Our target is the Secretion system C-terminal sorting domain-containing protein from Dyadobacter sp. 50-39.

Here is its sequence, which may be just one domain: MCSFLGSVSAVVSGNGSGCQSQADIEHACGTLPVKLVSFTATSESNTTLVAWLTAEERNSAVFEIEHSVTGRAWQKVGETAARGESNDPASYQWIHRNPAGGMNYYRLKMIDLDGTFTYSKIENLEFKIGLLSAGIVYPNPVCDKIHIDSNREIVSLKIVDLQGRTVYETSRLSRDGISVDRIAAGAYQIQMITKTGTVHTDRIIIF

And here is the starting minibinder: DSNLSYHEKKRMVKLSPQRFVRIMEQALEIADDPDEIRELMYMIEFYYEHKEESGDASEDEFRLLREMLERVRERLSQ

Co-folded model of the target and the binder:
Amino acid sequence: MCSFLGSVSAVVSGNGSGCQSQADIEHACGTLPVKLVSFTATSESNTTLVAWLTAEERNSAVFEIEHSVTGRAWQKVGETAARGESNDPASYQWIHRNPAGGMNYYRLKMIDLDGTFTYSKIENLEFKIGLLSAGIVYPNPVCDKIHIDSNREIVSLKIVDLQGRTVYETSRLSRDGISVDRIAAGAYQIQMITKTGTVHTDRIIIF
Amino acid sequence: DSNLSYHEKKRMVKLSPQRFVRIMEQALEIADDPDEIRELMYMIEFYYEHKEESGDASEDEFRLLREMLERVRERLSQ
């Protein structure tokens, strides 16, 4: 019961002896953990702004931000310290600087000091894949040279056809761009690895 | 009105109609944003008009292009 309703306090209704205080509810369910008012994930440029608001916090330790591209397999991508004890509302923000192309799912894992936890609802948003996708690679479509956004610190890339075959790869990126002259016209997936090991995937059209 | 440069337009129109349609269908399969679909529509329109002016396509190839363009326009009206 307590773990299903992130922003809703567990309320026990009954024919009890007449004490229905917040303290009685807390004893019946343990302490009421984080009282989550809202949890959102919104796009800002090519990042996700993850934001949440608590009404009050009891015994809270940390919020972990979990991310998935499928909605089933989750990975921790960040964390923010909680307040422990607070009767006042609190606003939190965390930025996912390199979300995946396509669907992105986010949830909070709200961990208490004793190690127990609950999950928020799942928020999702989609970053476009394809022609008007964010500017890691350009131009798209491309007929001559692919250029890589230098702000993303890409150190290697691989171009893969729709059958999964690699048609080009390099670990040495030139400021002059990557010639596509020897790659057949078609639609391709481009896989890029950053300096920190993060993998970005995008789609390109070669003419 | 496509966002393609003159250089890219020249390369695009050198593709055979069969190859062009295959590439556009691949791109349409993954496109889900109206702006992306609209850009693809403009590319198809430009290609069609160029082939119509040059006469460098068969009636079957023009039919294939028109059918693709109808599907794209239908997607944009949703």

Every structure and every effect I describe is a computed prediction, not a measurement.

The first mutant puts tyrosine in place of both Met24 and Gln26, in the binder's second helix. The starting design has no reliable position on the target, so we cannot say what any of its residues touch. The mutant's predicted grip is looser than before. It cannot be placed reliably either, which leaves no contacts to explain the result. The parent, meaning the best design so far, is still the starting sequence.

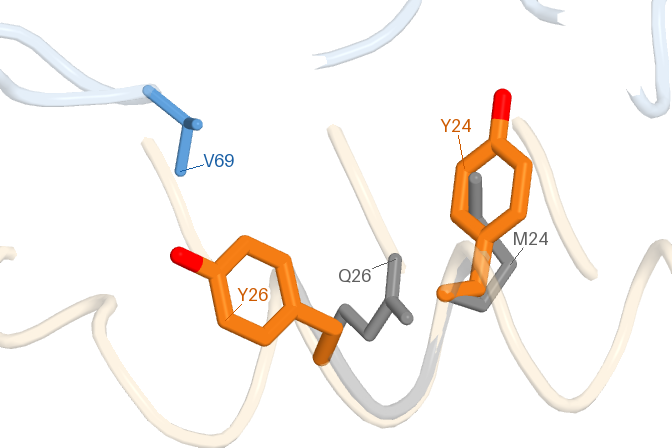
Tyrosine in place of binder Met24 and Gln26, with old side chains in gray, new ones in orange and the target, here Val69, in blue. Throughout, dashed lines are the polar contacts of just the one model drawn; the description keeps to bonds found in a majority of the models.

Next we have serine in place of Leu4 in a loop, phenylalanine in place of Met24 and leucine in place of Ile30 in the second helix, and alanine in place of Met43 in the third. Checked in silico, this looks like a downgrade. The docking remains uncertain, and we cannot single out any one replacement.

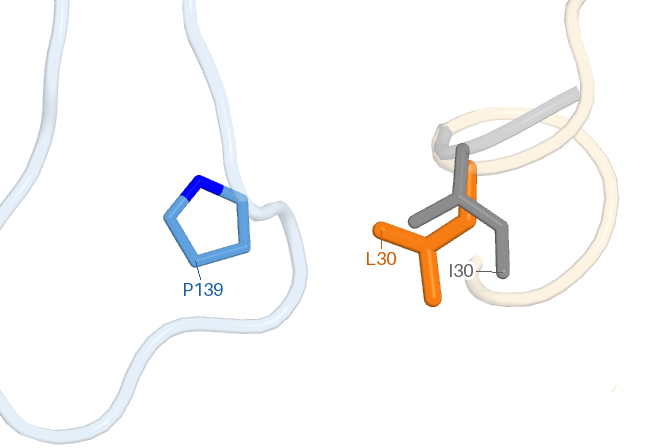
Leucine in place of binder Ile30, with target Pro139.

Now take phenylalanine in place of both His7, in the first helix, and Ile23, in the second. The pair is predicted to be unfavorable for binding. The rings add hydrophobic surface, but no definite binding mode emerges.

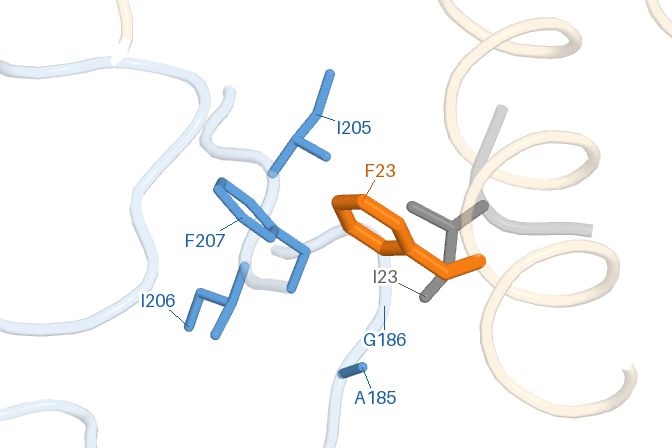
Phenylalanine in place of binder Ile23, with target Ala185, Gly186, Ile205 and Phe207.

Here is a single replacement in the second helix, serine in place of Ala27. The modelled hold on the target is looser than the parent's. A hydroxyl may be unwelcome here, and serine favors helices less than alanine does, though without a trustworthy complex these are guesses.

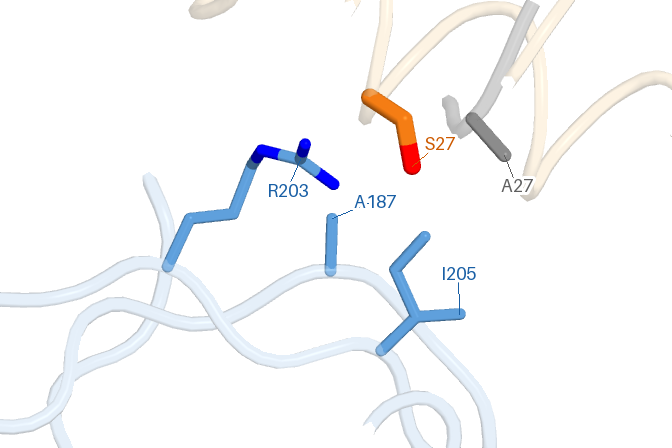
Serine in place of binder Ala27, with target Ala187, Arg203 and Ile205.

This mutant has histidine in place of Ile23 and, in the third helix, methionine in place of Glu36. In silico, it looks like a poorer binder. One position becomes more polar and the other loses its charge, but the placement is too doubtful to tell us which matters.

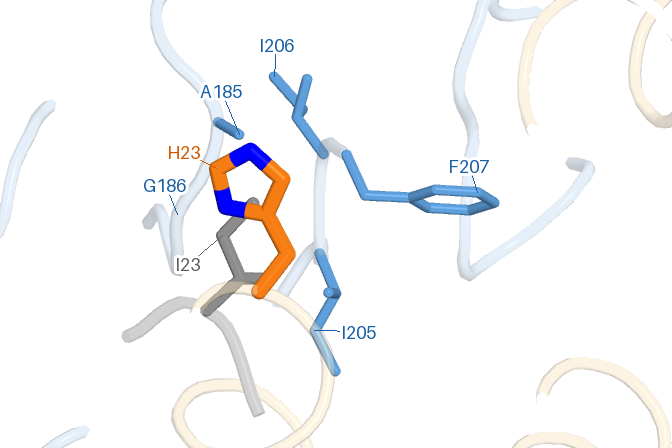
Histidine in place of binder Ile23, with target Ala185, Gly186, Ile205 and Phe207.

What about phenylalanine in place of Leu40, in the third helix? The computed effect on binding is unfavorable. The ring may fit less well than leucine, though we have no dependable contacts to check that against.

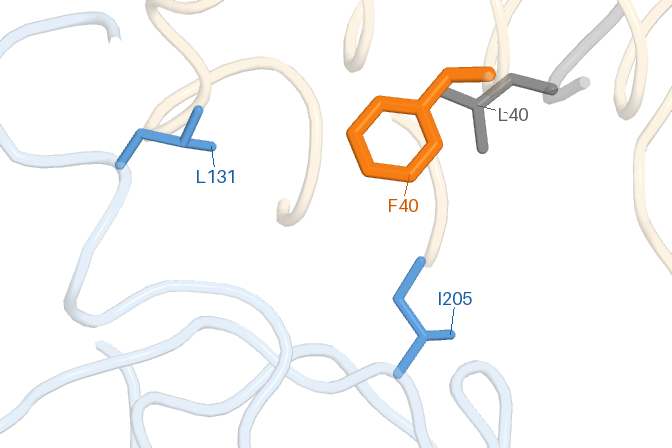
Phenylalanine in place of binder Leu40, with target Leu131 and Ile205.

Back in the second helix, we have methionine in place of Ile23 and leucine in place of Gln26. The expected grip is looser than before. Trading an amide for leucine makes the helix greasier, yet the binder still finds no clear seat.

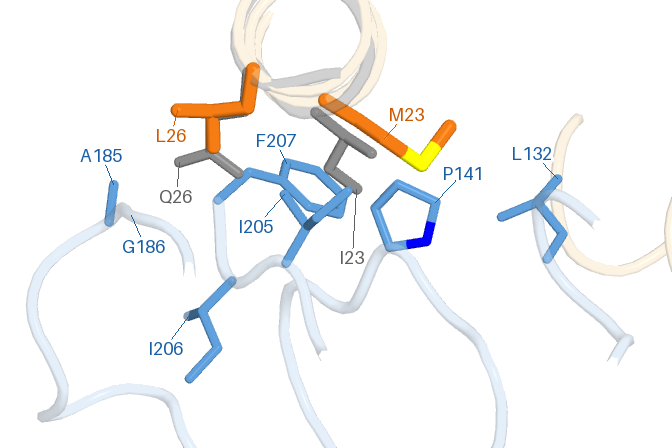
Methionine in place of binder Ile23 and leucine in place of Gln26, with target residues including Ala185, Ile205 and Phe207.

In the third helix, consider serine in place of Asp35 with glutamate in place of Met43. Computationally, it looks like a step down. In effect a negative charge moves along the helix onto a formerly hydrophobic position, but the complex is too uncertain to give a reason. The parent remains the starting design.

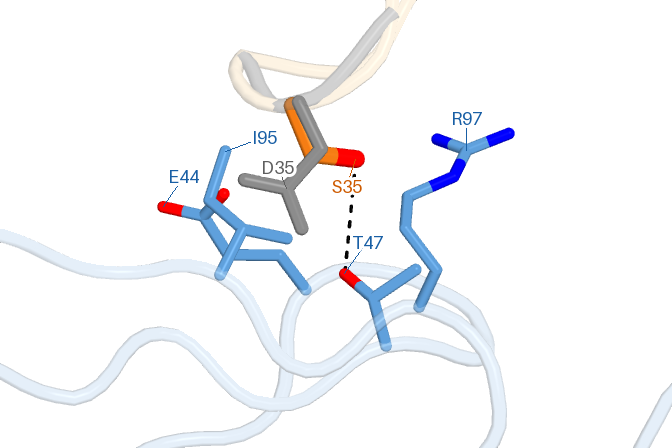
Serine in place of binder Asp35, with target Glu44, Thr47, Ile95 and Arg97.

Now glutamine in place of Asp32, in the loop between the second and third helices, again with no known partner for the old residue. This replacement is predicted to be strongly favorable for binding, and the mutant becomes the parent.

The binder now takes up a well-defined position, with Gln32 hydrogen bonding to the target's Arg203 and lying against it. You might have expected aspartate to suit an arginine better. But glutamine is longer, and its reach and hydrogen-bonding geometry may count for more here than charge. Since nothing else changes, the credit belongs to this replacement.

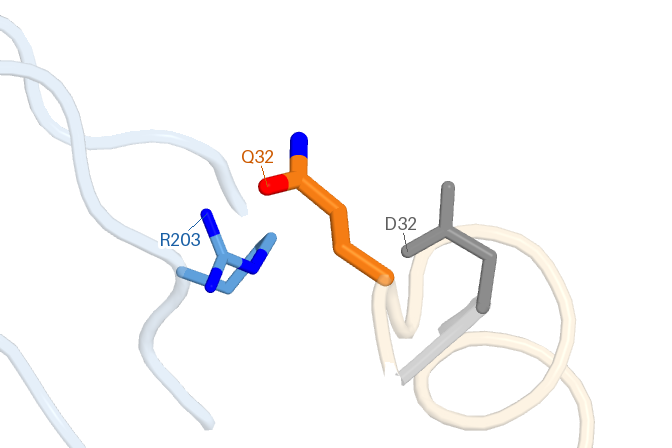
Glutamine in place of binder Asp32, with target Arg203.

On that parent come phenylalanine in place of Gln26 and valine in place of Arg38. Gln26 rests on target Leu162 and hydrogen bonds to the backbone of target Ala187, while Arg38, in the third helix, leans on target Asn98. The predicted grip is far looser than before, and the defined binding mode is gone. Phenylalanine's side chain cannot make that hydrogen bond, which is a plausible cause, although losing the arginine may also contribute.

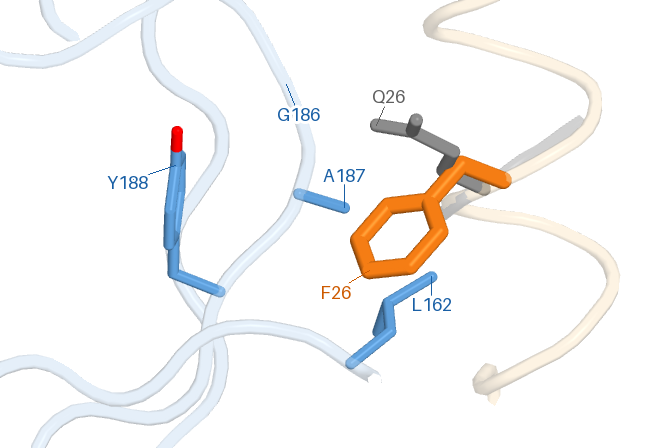
Phenylalanine in place of binder Gln26, with target Leu162, Gly186, Ala187 and Tyr188.

Next is phenylalanine in place of Met12 and methionine in place of Tyr42. From the first helix, Met12 touches the target's Phe207. From the third, Tyr42 nestles among target His67, Val69, Pro99 and Ala100, hydrogen bonding to His96 and the backbone of Asn98. Checked in silico, this looks like a major downgrade, with no reliable docking. Methionine has neither tyrosine's ring nor its hydroxyl, and a rigid ring at position 12 might crowd Phe207. Either could be responsible.

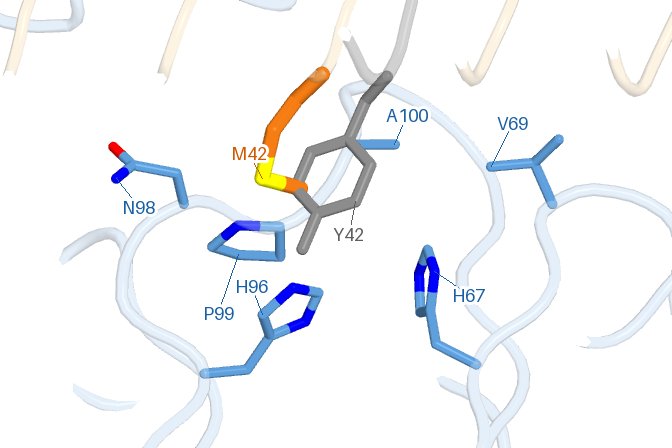
Methionine in place of binder Tyr42, with target His67, Val69, His96, Asn98, Pro99 and Ala100.

Now we have valine in place of Ile23 and leucine in place of Ile30. In the parent, Ile23 sits against the target's Ala185, Gly186 and Phe207, and Ile30 against its Leu162 and Arg203. The pair is predicted to be favorable for binding, and both are carried forward.

Val23 keeps the same partners with one carbon fewer. Leu30 keeps its own and adds Ala187 and Tyr188 on a target strand, and the binder's Gln26 now also packs against Ala187. Perhaps the helix settles more snugly along that strand, but we cannot divide the credit.

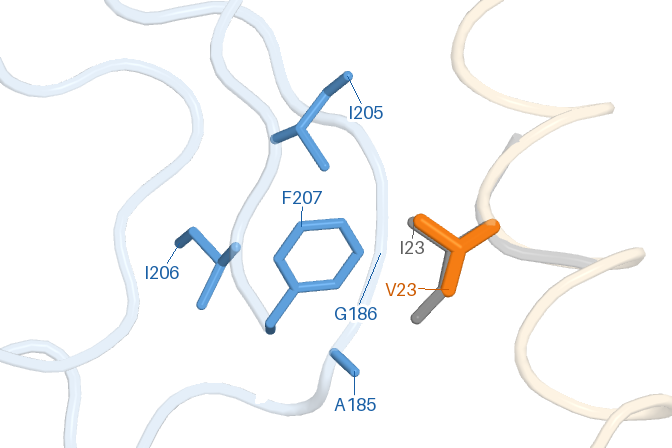
Valine in place of binder Ile23, with target Ala185, Gly186, Ile205 and Phe207.

This mutant combines leucine in place of Val23 with arginine in place of Glu36, tyrosine in place of Leu40 and leucine in place of Glu45. Val23 has the partners we just saw. In the third helix, Glu36 touches target Leu132 and forms a salt bridge with target Arg203, while Leu40 and Glu45 only graze the target's Ile205 and Gln75, respectively.

The modelled grip is much looser than before, and the binder loses its clear placement. Arginine at 36 would face another positive charge where there was a salt bridge, so repulsion is a reasonable suspect, though the other replacements could matter too.

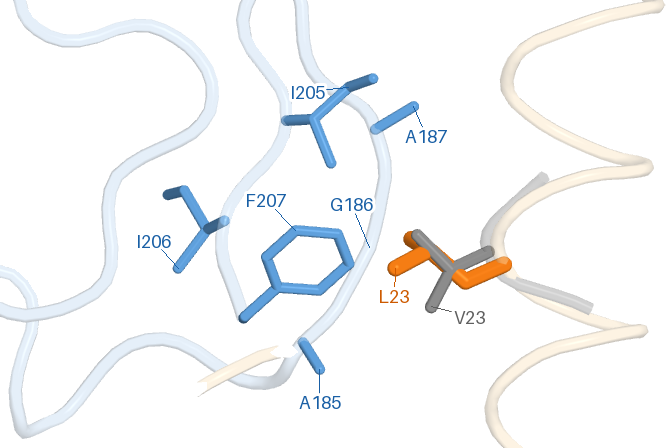
Leucine in place of binder Val23, with target Ala185, Gly186, Ala187, Ile205 and Phe207.

Leucine in place of Val23 appears again, now with phenylalanine in place of Glu49 in the third helix. Glu49 lies against the target's Thr70, Arg72 and Ala73, with a salt bridge to the arginine and hydrogen bonds to the threonine and the alanine's backbone. In silico, it looks like a much poorer binder, with no convincing docked position.

Both mutants carrying Leu23 fare badly, so leucine's shape may not suit the surface around target Gly186. Still, it never comes alone, and here the glutamate's polar bonds are removed as well.

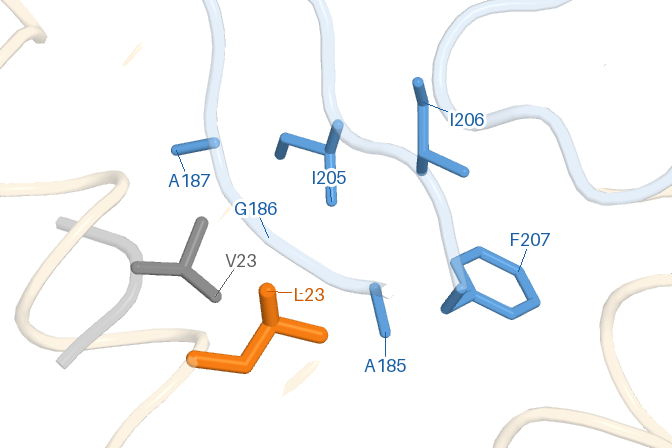
Leucine in place of binder Val23, with target Ala185 to Ala187 and Ile205 to Phe207.

From the same parent, take lysine in place of Arg11 in the first helix and, in the third, aspartate in place of Glu39, glutamine in place of Glu49 and serine in place of Glu53. Arg11 rests on target Cys143 and Phe207, Glu39 brushes target Gly101 and Leu131, and Glu49 and Glu53 both form salt bridges with target Arg72. The set is computed to be favorable for binding, and it becomes the parent.

The binder shifts on the target. Asp39 packs against target Gly130 and Leu131 and hydrogen bonds to the backbone of Leu132. Lys11 keeps only Cys143, Gln49 just skims target Val69 and Ala100, and Ser53 has no steady partner. Elsewhere, binder Leu4 gains target Ile129 and binder Met43 gains target Gly130, while binder Glu8 leaves target Val142. The salt bridges to Arg72 thus seem dispensable, perhaps because the new arrangement compensates.

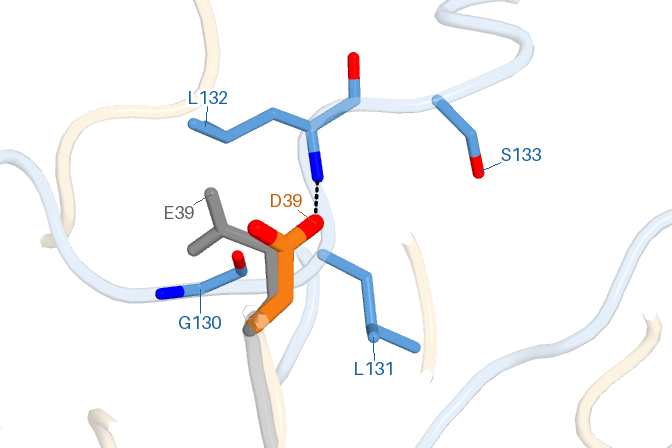
Aspartate in place of binder Glu39, with target Gly130, Leu131, Leu132 and Ser133.

In the first helix, we now have valine in place of Glu8 and arginine in place of Lys11, restoring the original residue there. Glu8 touches target Pro139 and Cys143, and Lys11 touches that same cysteine. The predicted grip is tighter than before, and both replacements are kept.

Val8 lies against the target's Pro141, Val142, Cys143 and Phe207, a nonpolar patch that probably suits valine better than a carboxylate. Arg11 packs against Cys143 and Phe207 and hydrogen bonds to the backbone of each, as its broad guanidinium group allows. Binder Leu15 gains target Ala185 and binder Met43 gains Phe207, while the binder's Lys9, Met24 and Arg38 lose target Ile129, Ile205 and Asn46, respectively. Either replacement, or both, could account for the gain.

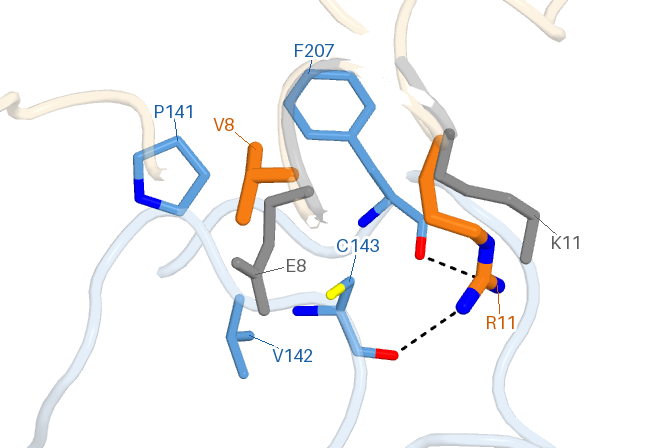
Valine in place of binder Glu8 and arginine in place of Lys11, with target Pro141, Val142, Cys143 and Phe207.

That mutant is the best overall, with a confidently modelled interface and far better predicted binding than the start. It carries Val8, Val23, Leu30, Gln32, Asp39, Gln49 and Ser53.

Here is its sequence: DSNLSYHVKKRMVKLSPQRFVRVMEQALELAQDPDEIRDLMYMIEFYYQHKESSGDASEDEFRLLREMLERVRERLSQ

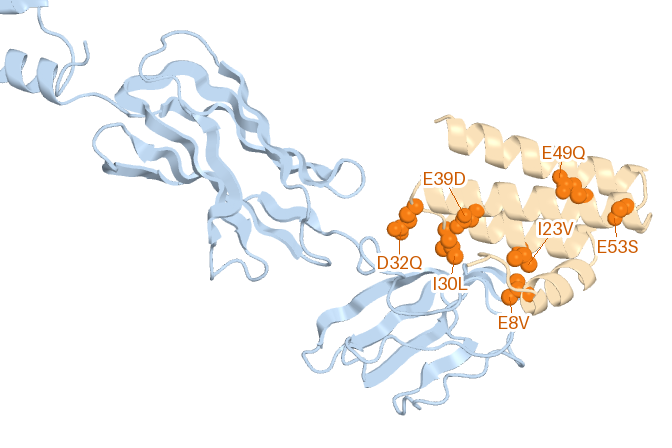
The final complex, with the target in pale blue, the binder in pale orange and side chains that differ from the start as orange spheres.

So what does this target want? The predictions favor a hydrophobic cradle for its Phe207, built from the binder's Val8, Met12, Leu15, Phe20, Val23, Met24 and Met43, with Leu4 helping to cover target Pro141. Along the second helix, they favor compact valine at 23 over target Ala185 and Gly186, small alanine at 27 against Ile205, and leucine at 30 reaching Leu162, Ala187 and Tyr188.

Around that surface they favor polar anchors on the binder: arginine at 11 and glutamine at 26 to bond with the target's backbone, and glutamine at 32 and glutamate at 36 to hold its Arg203. Of all the gains, only that from Gln32 is shown in isolation.

They argue against aspartate at 32 and, at least in the starting design, serine at 27 and phenylalanine at 40. More tentatively, since these come with other replacements, they suggest avoiding leucine or bulkier residues at 23, hydrophobic residues at 26, a positive charge at 36, and the pairing of phenylalanine at 12 with methionine at 42.